A binder to this site on a bacterial BrnT family toxin has to deal with several kinds of chemistry at once: an extended N-terminal segment with exposed backbone and basic side chains, a strand rich in hydrophobic residues, and a helix that mixes aromatic rings with charges. The binder here is a nanobody, numbered sequentially along its chain rather than by an antibody scheme. All structures and binding effects are model predictions, and experiments might show something different.

The target sequence is MTRHSKKRLFPEPIEFDWDEGNADKNWIRHHVSQNEAEFVFFNEPKFVFNDATHSKNEKRFVCLGKTRQGRHLFVSFIIREQKIRVISARDMTTKEHQEFDKYEKENS

The starting nanobody is EVQLVESGGGTVQPGGSLRLSCEVSGTELIFDWWGWDRQAPGKQRELVATISVADFSTYADSVKGRFAISRDKDKNTVYLEMNNLKPEDTAVYYCDVGKVWFHASAWKISWGQGTQVTVSS

Predicted structure:
């Protein structure tokens, strides 16, 4: 028999952990501002999944979604001390963008 | 409702290969991601591989380069190709699917009965 559970994903209220280690790198590397990365977490639609890579002790996640202006972002993050810590934020690749658009159409 | 059936497990020698399959059936077959977990006796459940709706795949460090996750959208089936198997890979392997509740900030995660993989000489 198939089993299931429900699990809260995000802390309430949603808050972000920015410091010198992550504050500027997404702007420098990908031209993604903190505001753009944060907006994705409040916008719909968005898709969140587990990332099996890295750290045996630190669960990592990916959020796929859009900014206010419609920019399609891939945002890697962790939850640390009840806050969202963005690890990286970049544009979706062409393939990722196409799959996101298909899913959005099928579910709207 | 969703039904998941894992298969393809078995006993192999170190260095061997197995291909696990997960058939997904039922109603409302719309998910954000698919994945494989494993649990060895006395150990915590470990996420092994995921593939997202955008076809982005991730792997645990312990299996990267040896395991490959894939989907067949036409058959609603998820696969895990396991190569160069080691005794440490011995576990029950579970197929997972997950769907995010946008308004509730929560996941609904479903998984099957599991399939046993044993790697021993």
């Amino acid at each position: 028999m198939t089993r299931h559970s429900k699990k809260r994903l995000f802390p309430e209220p949603i808050e972000f952990d920015w410091d010198e280690g992550n504050a500027d790198k997404n702007w420098i590397r990908h031209h993604v501002s903190q505001n753009e990365a944060e907006f994705v977490f409040f916008n719909e639609p968005k898709f969140v999944f587990n990332d099996a890579t890295h750290s045996k002790n630190e669960k990592r996640f990916v959020c796929l979604g859009k900014t206010r202006q419609g920019r399609h972002l891939f945002v890697s993050f962790i939850i640390r001390e009840q806050k969202i810590r963005v690890i990286s934020a970049r544009d979706m690749t062409t393939k990722e963008h196409q799959e996101f658009d298909k899913y959005e159409k099928e579910n709207s | 409702e969703v039904q998941l059936v894992e298969s393809g497990g078995g006993t192999v020698q170190p260095g061997g290969s197995l291909r696990l399959s997960c058939e997904v059936s039922g109603t409302e077959l719309i998910f954000d991601w698919w994945g494989w977990d494993r649990q060895a006796p006395g150990k915590q459940r470990e996420l092994v591989a995921t593939i997202s709706v955008a076809d982005f795949s991730t792997y645990a460090d312990s299996v990267k380069g040896r395991f490959a996750i894939s989907r067949d959208k036409d058959k609603n089936t998820v696969y895990l190709e396991m190569n160069n198997l080691k005794p440490e890979d011995t576990a029950v392997y579970y197929c997972d699917v997950g769907k995010v509740w946008f308004h509730a900030s929560a996941w609904k995660i479903s998984w099957g009965q599991g399939t046993q993989v044993t790697v021993s000489s």

In the starting model, the nanobody's CDR3 and the framework just after it pair with the backbone of target residues Arg3, Ser5, Lys7 and Leu9. CDR1 and CDR2 cover the target's Phe47 and Phe49 and reach the helix bearing Glu99 and Tyr103. Each candidate is compared with its parent, the best design up to that point.

The first candidate has aspartate in place of Ser52, glutamine in place of Ala54 and methionine in place of Phe102, and it ranks worse. In the parent, Ser52 lies against the target's Phe49, Ala54 against its Glu96, and Phe102 against its Glu44, Lys46 and Phe47. A carboxylate beside an aromatic face could be costly, but the candidate has no reliable pose and the three effects cannot be separated.

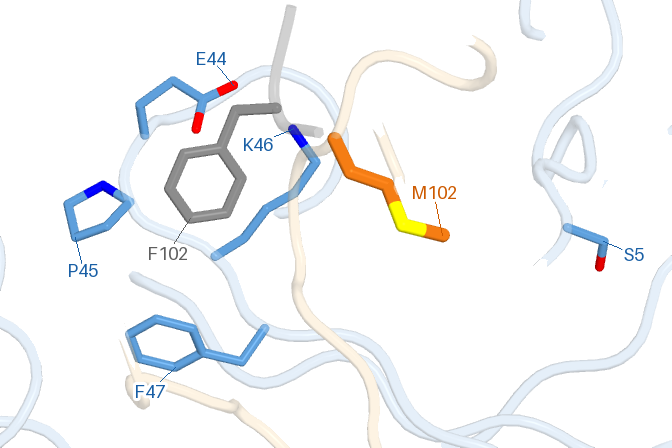
Methionine in place of Phe102, laid onto the parent's pose near target Glu44, Lys46 and Phe47, with the old side chain gray, the new one orange and target residues blue. The close-ups each come from a single predicted structure, whose polar contacts are dashed; some don't hold up in repeat predictions, and the text doesn't count them.

Alanine in place of Trp33, together with phenylalanine in place of Thr58, is predicted to destabilize the complex. The parent's Trp33 rests on target Phe49, while its Thr58 touches target Asp51 and hydrogen bonds to the backbone of target Ala52. One mutation removes a broad ring and the other a hydroxyl, so either could explain why the model finds no convincing placement.

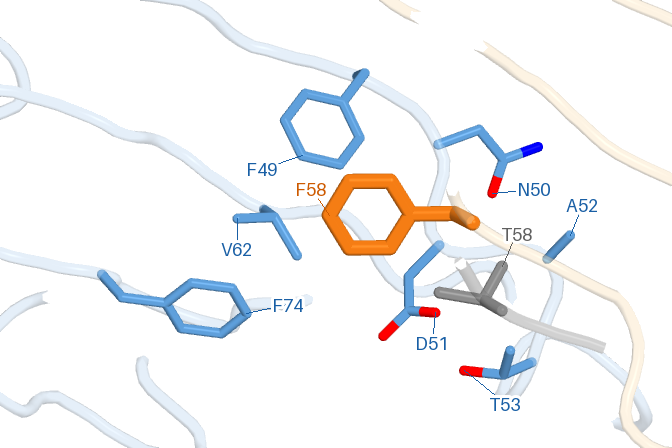
Phenylalanine in place of Thr58, near target Asn50, Asp51 and Ala52.

With valine in place of Phe56 as its only mutation, the next candidate ranks worse. The parent's ring lies against target Phe49 and Phe74. Valine is hydrophobic too, but probably too short to cover the same surface, and the resulting pose is uncertain.

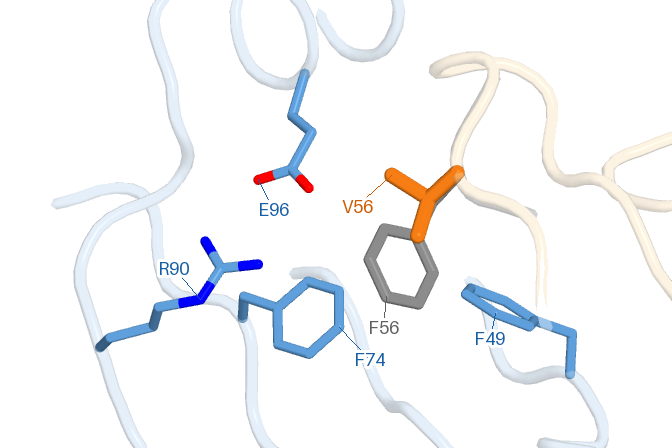
Valine in place of Phe56, laid onto the parent's pose near target Phe49 and Phe74.

Leucine in place of Trp107, in CDR3, is predicted to stabilize the complex. Leucine keeps the backbone hydrogen bond to target Lys7 and the packing on target Leu9 and Phe61, while giving up the tryptophan's contacts with Val48, Phe49 and Asn50. Elsewhere, the nanobody's Ser105 gains a hydrogen bond to the backbone of target Phe10, and the backbone of its Leu47 gains one to target Ser55. The smaller side chain may let the loop settle more comfortably. This candidate becomes the parent.

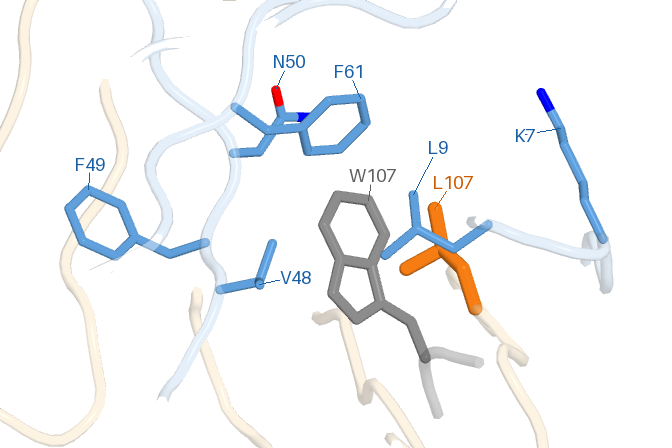
Leucine in place of Trp107, among target Lys7, Leu9, Val48, Phe49 and Phe61.

A candidate combining histidine in place of Thr58, isoleucine in place of Phe102 and threonine in place of Ser110 ranks worse. In this parent, Thr58 still bonds to the backbone of target Ala52, Phe102 lies on target Lys46 and Val48, and Ser110 hydrogen bonds to target His4. All three contacts are put at risk, and without a trustworthy pose no one mutation can be blamed.

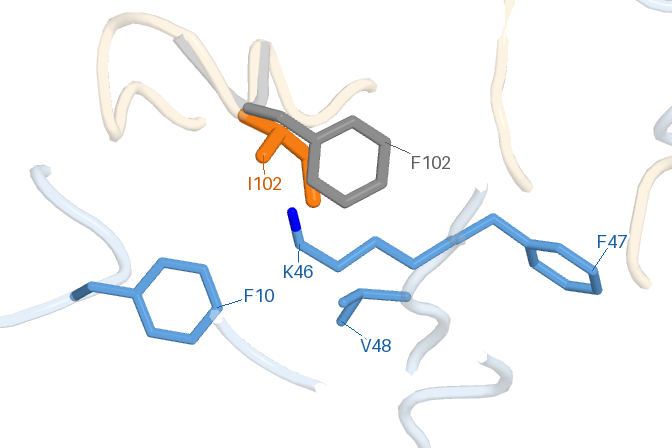
Isoleucine in place of Phe102, laid onto the parent's pose near target Lys46 and Val48.

Glycine in place of Ser110 ranks far worse, and the model cannot place the nanobody with confidence. The mutation removes the hydroxyl that bonds to target His4. It also adds flexibility between two nanobody residues, Ile109 and Trp111, that pair with the target's backbone, which may add to the loss.

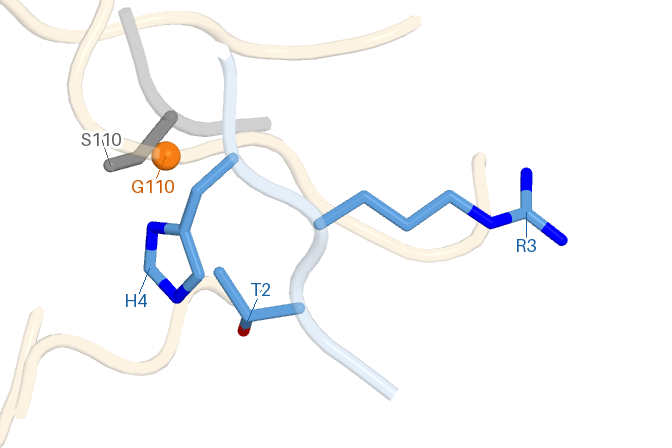
Glycine in place of Ser110, beside target Thr2, Arg3 and His4.

Threonine in place of Ile109 is predicted to destabilize the complex severely, leaving no dependable pose. The isoleucine's contact is a backbone hydrogen bond to target Ser5, which threonine could also make, so the contacts do not explain the result. The hydrophobic side chain may help hold the nanobody's own strand in position.

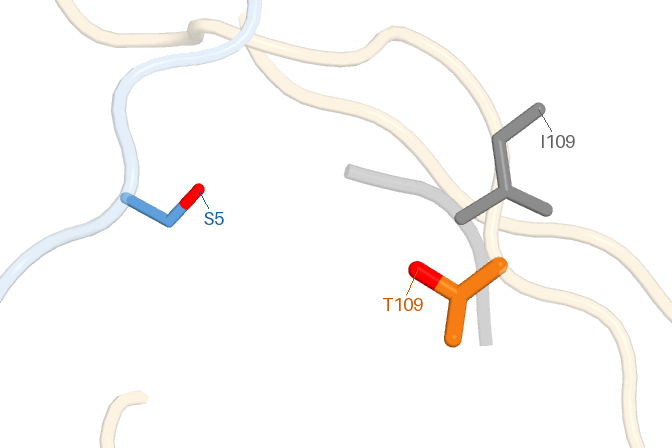
Threonine in place of Ile109, opposite target Ser5.

Serine in place of Trp33 ranks far worse. The parent's indole covers target Phe49 and Asn50, a surface that a small polar side chain cannot replace, and no clear binding mode emerges. Together with the earlier alanine candidate, this suggests that the position needs a large ring.

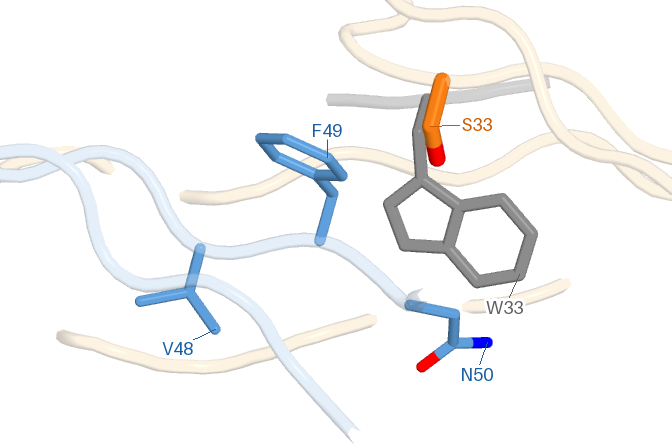
Serine in place of Trp33, near target Val48, Phe49 and Asn50.

Three neighboring CDR2 mutations, asparagine in place of Ser52, proline in place of Val53 and phenylalanine in place of Ala54, are predicted to destabilize the complex greatly. In the parent, Ser52 meets target Phe49, Val53 meets target Tyr103, and Ala54 meets target Phe47 and Glu99. Proline restricts the backbone and could reshape the loop, but the pose is unresolved and the outcome belongs to the set as a whole.

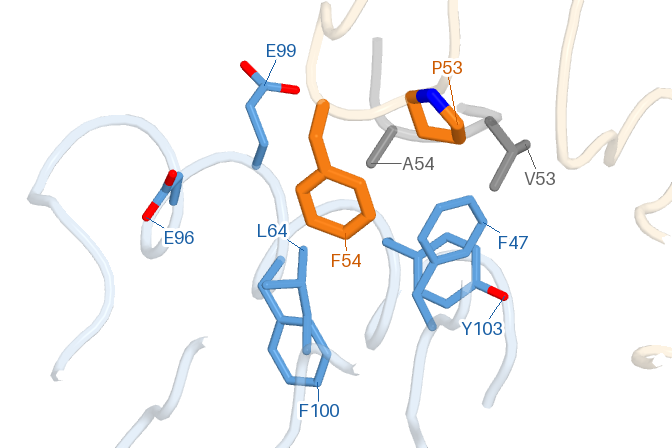
Phenylalanine in place of Ala54 and proline in place of Val53, near target Phe47, Glu99 and Tyr103.

The candidate with glutamine in place of Thr58 ranks far worse and has no settled pose. Threonine's short side chain touches target Asp51 and holds a hydroxyl at the backbone of target Ala52. Glutamine can form hydrogen bonds as well, but its amide sits farther out, so reach and geometry seem to matter more than polarity alone.

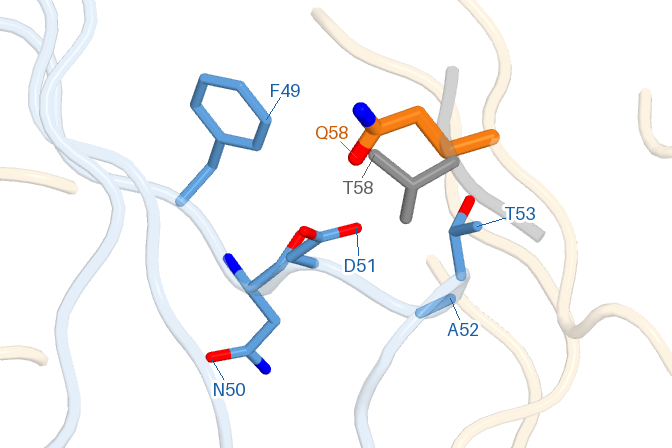
Glutamine in place of Thr58, near target Asp51, Ala52 and Thr53.

Alanine in place of Val53, arginine in place of Thr58 and arginine in place of Ser110 together rank worse. The first trims the side chain touching target Tyr103, and the others put long cations where short hydroxyls bond to target Ala52 and His4. The placement is again unreliable. The result fits the single mutations at nanobody positions 58 and 110, but says little about position 53.

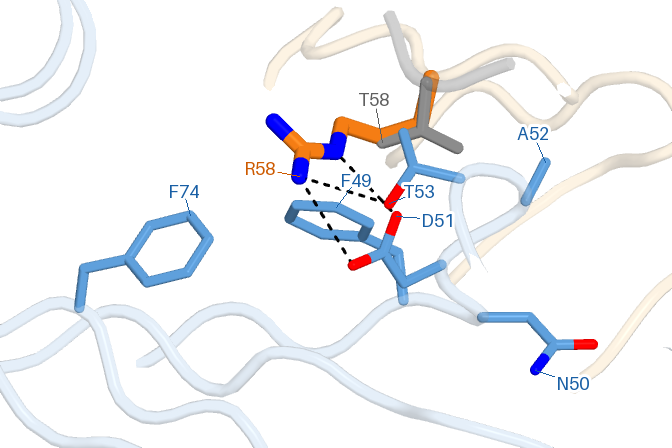
Arginine in place of Thr58, near target Asp51, Ala52 and Phe74.

Phenylalanine in place of Ala54, this time alone, is predicted to stabilize the complex substantially. Alanine touches only target Phe47 and Glu99, whereas the ring also reaches Phe49, Leu64 and Tyr103, apparently filling a hydrophobic recess between the target's strands and helix. The gain comes even though the nanobody's Leu47 loses its contacts with target Asn50 and Ser55, and its Phe56 leaves target Phe74. The earlier triple mutant that included this ring therefore probably suffered from the asparagine, the proline or their combination with it. This candidate becomes the parent.

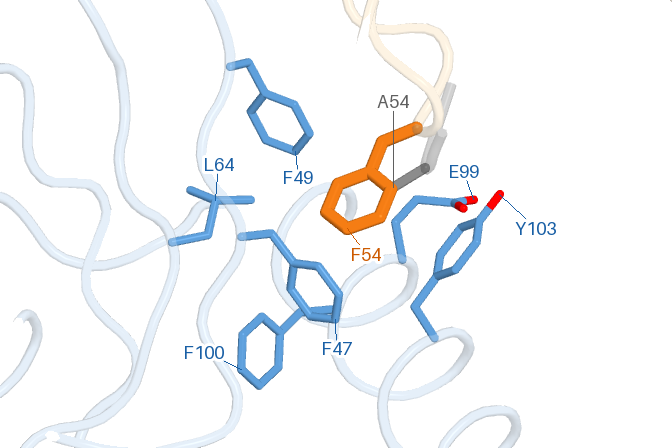
Phenylalanine in place of Ala54, among target Phe47, Phe49, Leu64, Glu99 and Tyr103.

Tyrosine in place of Thr50, valine in place of Phe56 and glutamate in place of Ser105 give a candidate that ranks far worse. The parent's Thr50 bonds to the backbone of target Asn50, its Phe56 now lies along target Lys95, Glu96 and Glu99, and its Ser105 pairs with the backbone of target Leu9. Valine has already been unfavorable alone, though in a different setting. The tyrosine and glutamate may add crowding or charge repulsion, but there is no credible pose to check this against.

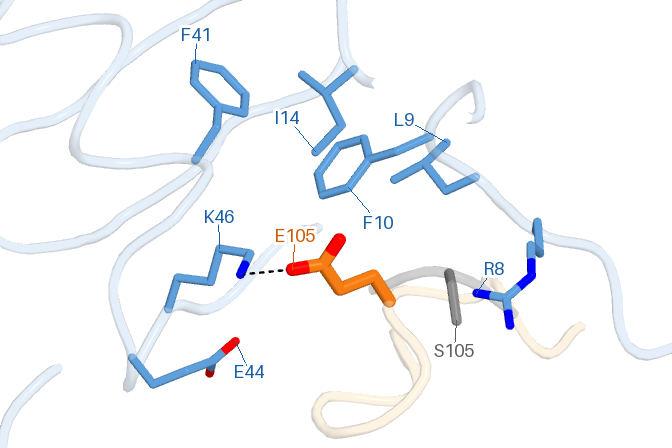
Glutamate in place of Ser105, near target Leu9, Phe10 and Glu44.

Arginine in place of Ile30, threonine in place of Ser52 and asparagine in place of Ser105 are together predicted to stabilize the complex. Asn105 keeps the backbone pairing with target Leu9, adds hydrogen bonds to the backbone of Leu9 and Phe10 and to Glu12, and packs against Phe10. Thr52 extends the serine's contact with target Phe49 to Phe47, while Arg30 only grazes target Asn107, where isoleucine had no steady contact. The nanobody's Asp32 and Val53 also pick up target Phe47, although its Phe54 loses target Phe49. The asparagine's bonds are a plausible source of the gain, but no candidate tests it alone. All three mutations pass into the new parent.

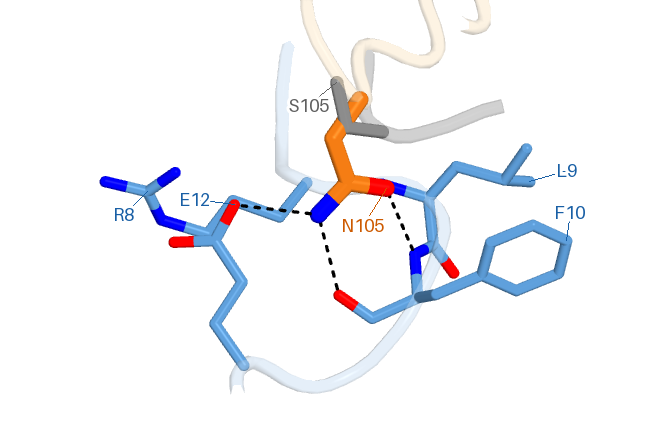
Asparagine in place of Ser105, beside target Leu9, Phe10 and Glu12.

With tyrosine in place of Val100 and glutamate in place of Lys108, the candidate ranks better. Valine touches only target Leu9, while tyrosine spreads over Leu9, Phe10, Lys46 and Val48. Lys108 had lain against target His4 and Lys6, and the glutamate replaces that meeting of lysines with a salt bridge to Lys6. The nanobody's Phe102 shifts from target Leu9 and Phe10 toward Glu44, Pro45 and Tyr103. Broader packing and better matched charges may both contribute, and the pair is carried forward.

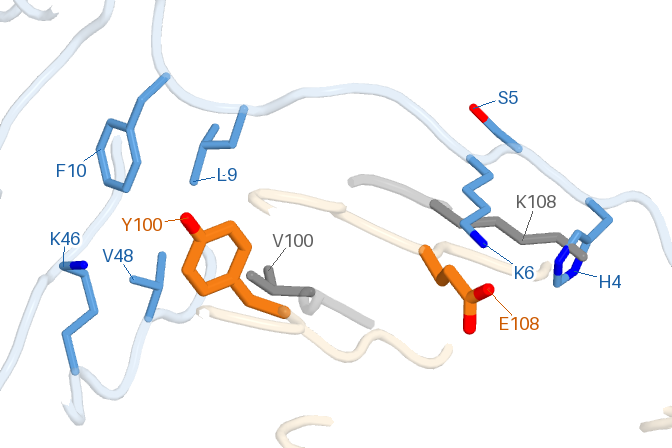
Tyrosine in place of Val100 and glutamate in place of Lys108, near target Lys6, Leu9, Phe10, Lys46 and Val48.

Arginine in place of Tyr100, with glutamine in place of Phe102, is predicted to destabilize the complex sharply. Arg100 keeps target Leu9 and Val48, forms a salt bridge with Glu44 and bonds to the backbone of Lys46, but it loses Phe10 and sits near the positive charge of Lys46. Gln102 retains only target Glu44, dropping Pro45, Tyr103 and Asn107, and the nanobody's His103 loses its hydrogen bond to Glu44. The new polar contacts seem not to repay the loss of two aromatic rings.

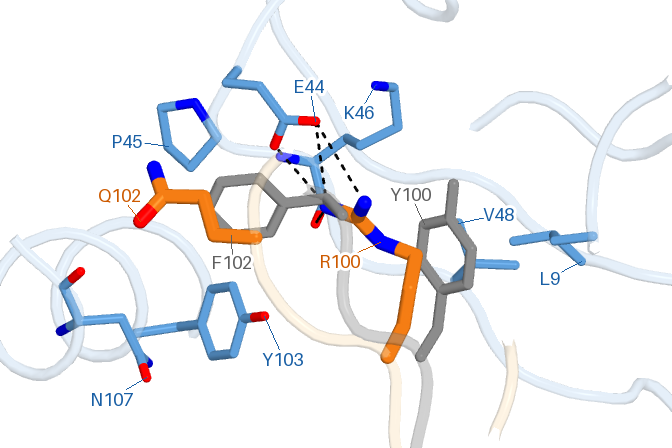
Arginine in place of Tyr100 and glutamine in place of Phe102, near target Leu9, Glu44, Pro45, Lys46 and Tyr103.

The best design overall is that candidate's parent, which carries Arg30, Thr52, Phe54, Tyr100, Asn105, Leu107 and Glu108. It ranks far better than the starting nanobody, and its interface is predicted with confidence.

Its sequence is EVQLVESGGGTVQPGGSLRLSCEVSGTELRFDWWGWDRQAPGKQRELVATITVFDFSTYADSVKGRFAISRDKDKNTVYLEMNNLKPEDTAVYYCDVGKYWFHANALEISWGQGTQVTVSS

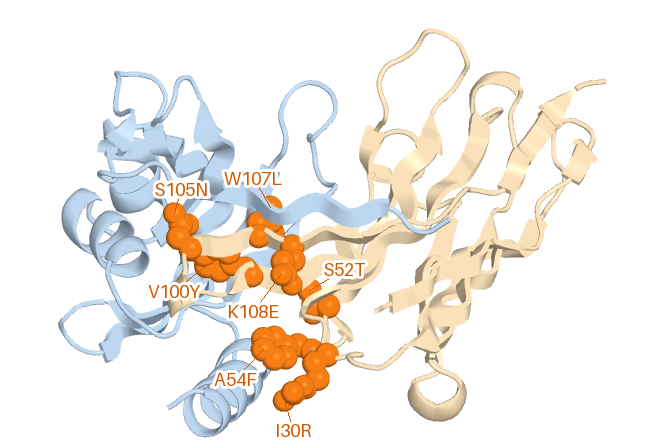
The final complex, with the target pale blue, the nanobody pale orange and the side chains that differ from the start as orange spheres.

The predictions favor a binder that pairs with the target's backbone from Arg3 to Leu9 and covers the hydrophobic surface around its Phe47 and Phe49. Single mutations give the clearest guidance: phenylalanine at nanobody position 54 to reach target Leu64 and Tyr103, leucine rather than tryptophan at 107, and retention of Trp33, Phe56, Ile109 and the short hydroxyl side chains of Thr58 and Ser110. Evidence from combined mutations also favors aromatic rings at nanobody positions 100 and 102, threonine at 52, asparagine at 105 facing target Phe10 and Glu12, and an acid at 108 opposite target Lys6. The predictions weigh against shrinking the rings at 33 and 56, putting longer side chains at 58, introducing glycine at 110 or threonine at 109, and trading the CDR3 rings at 100 and 102 for polar groups, even when a salt bridge results.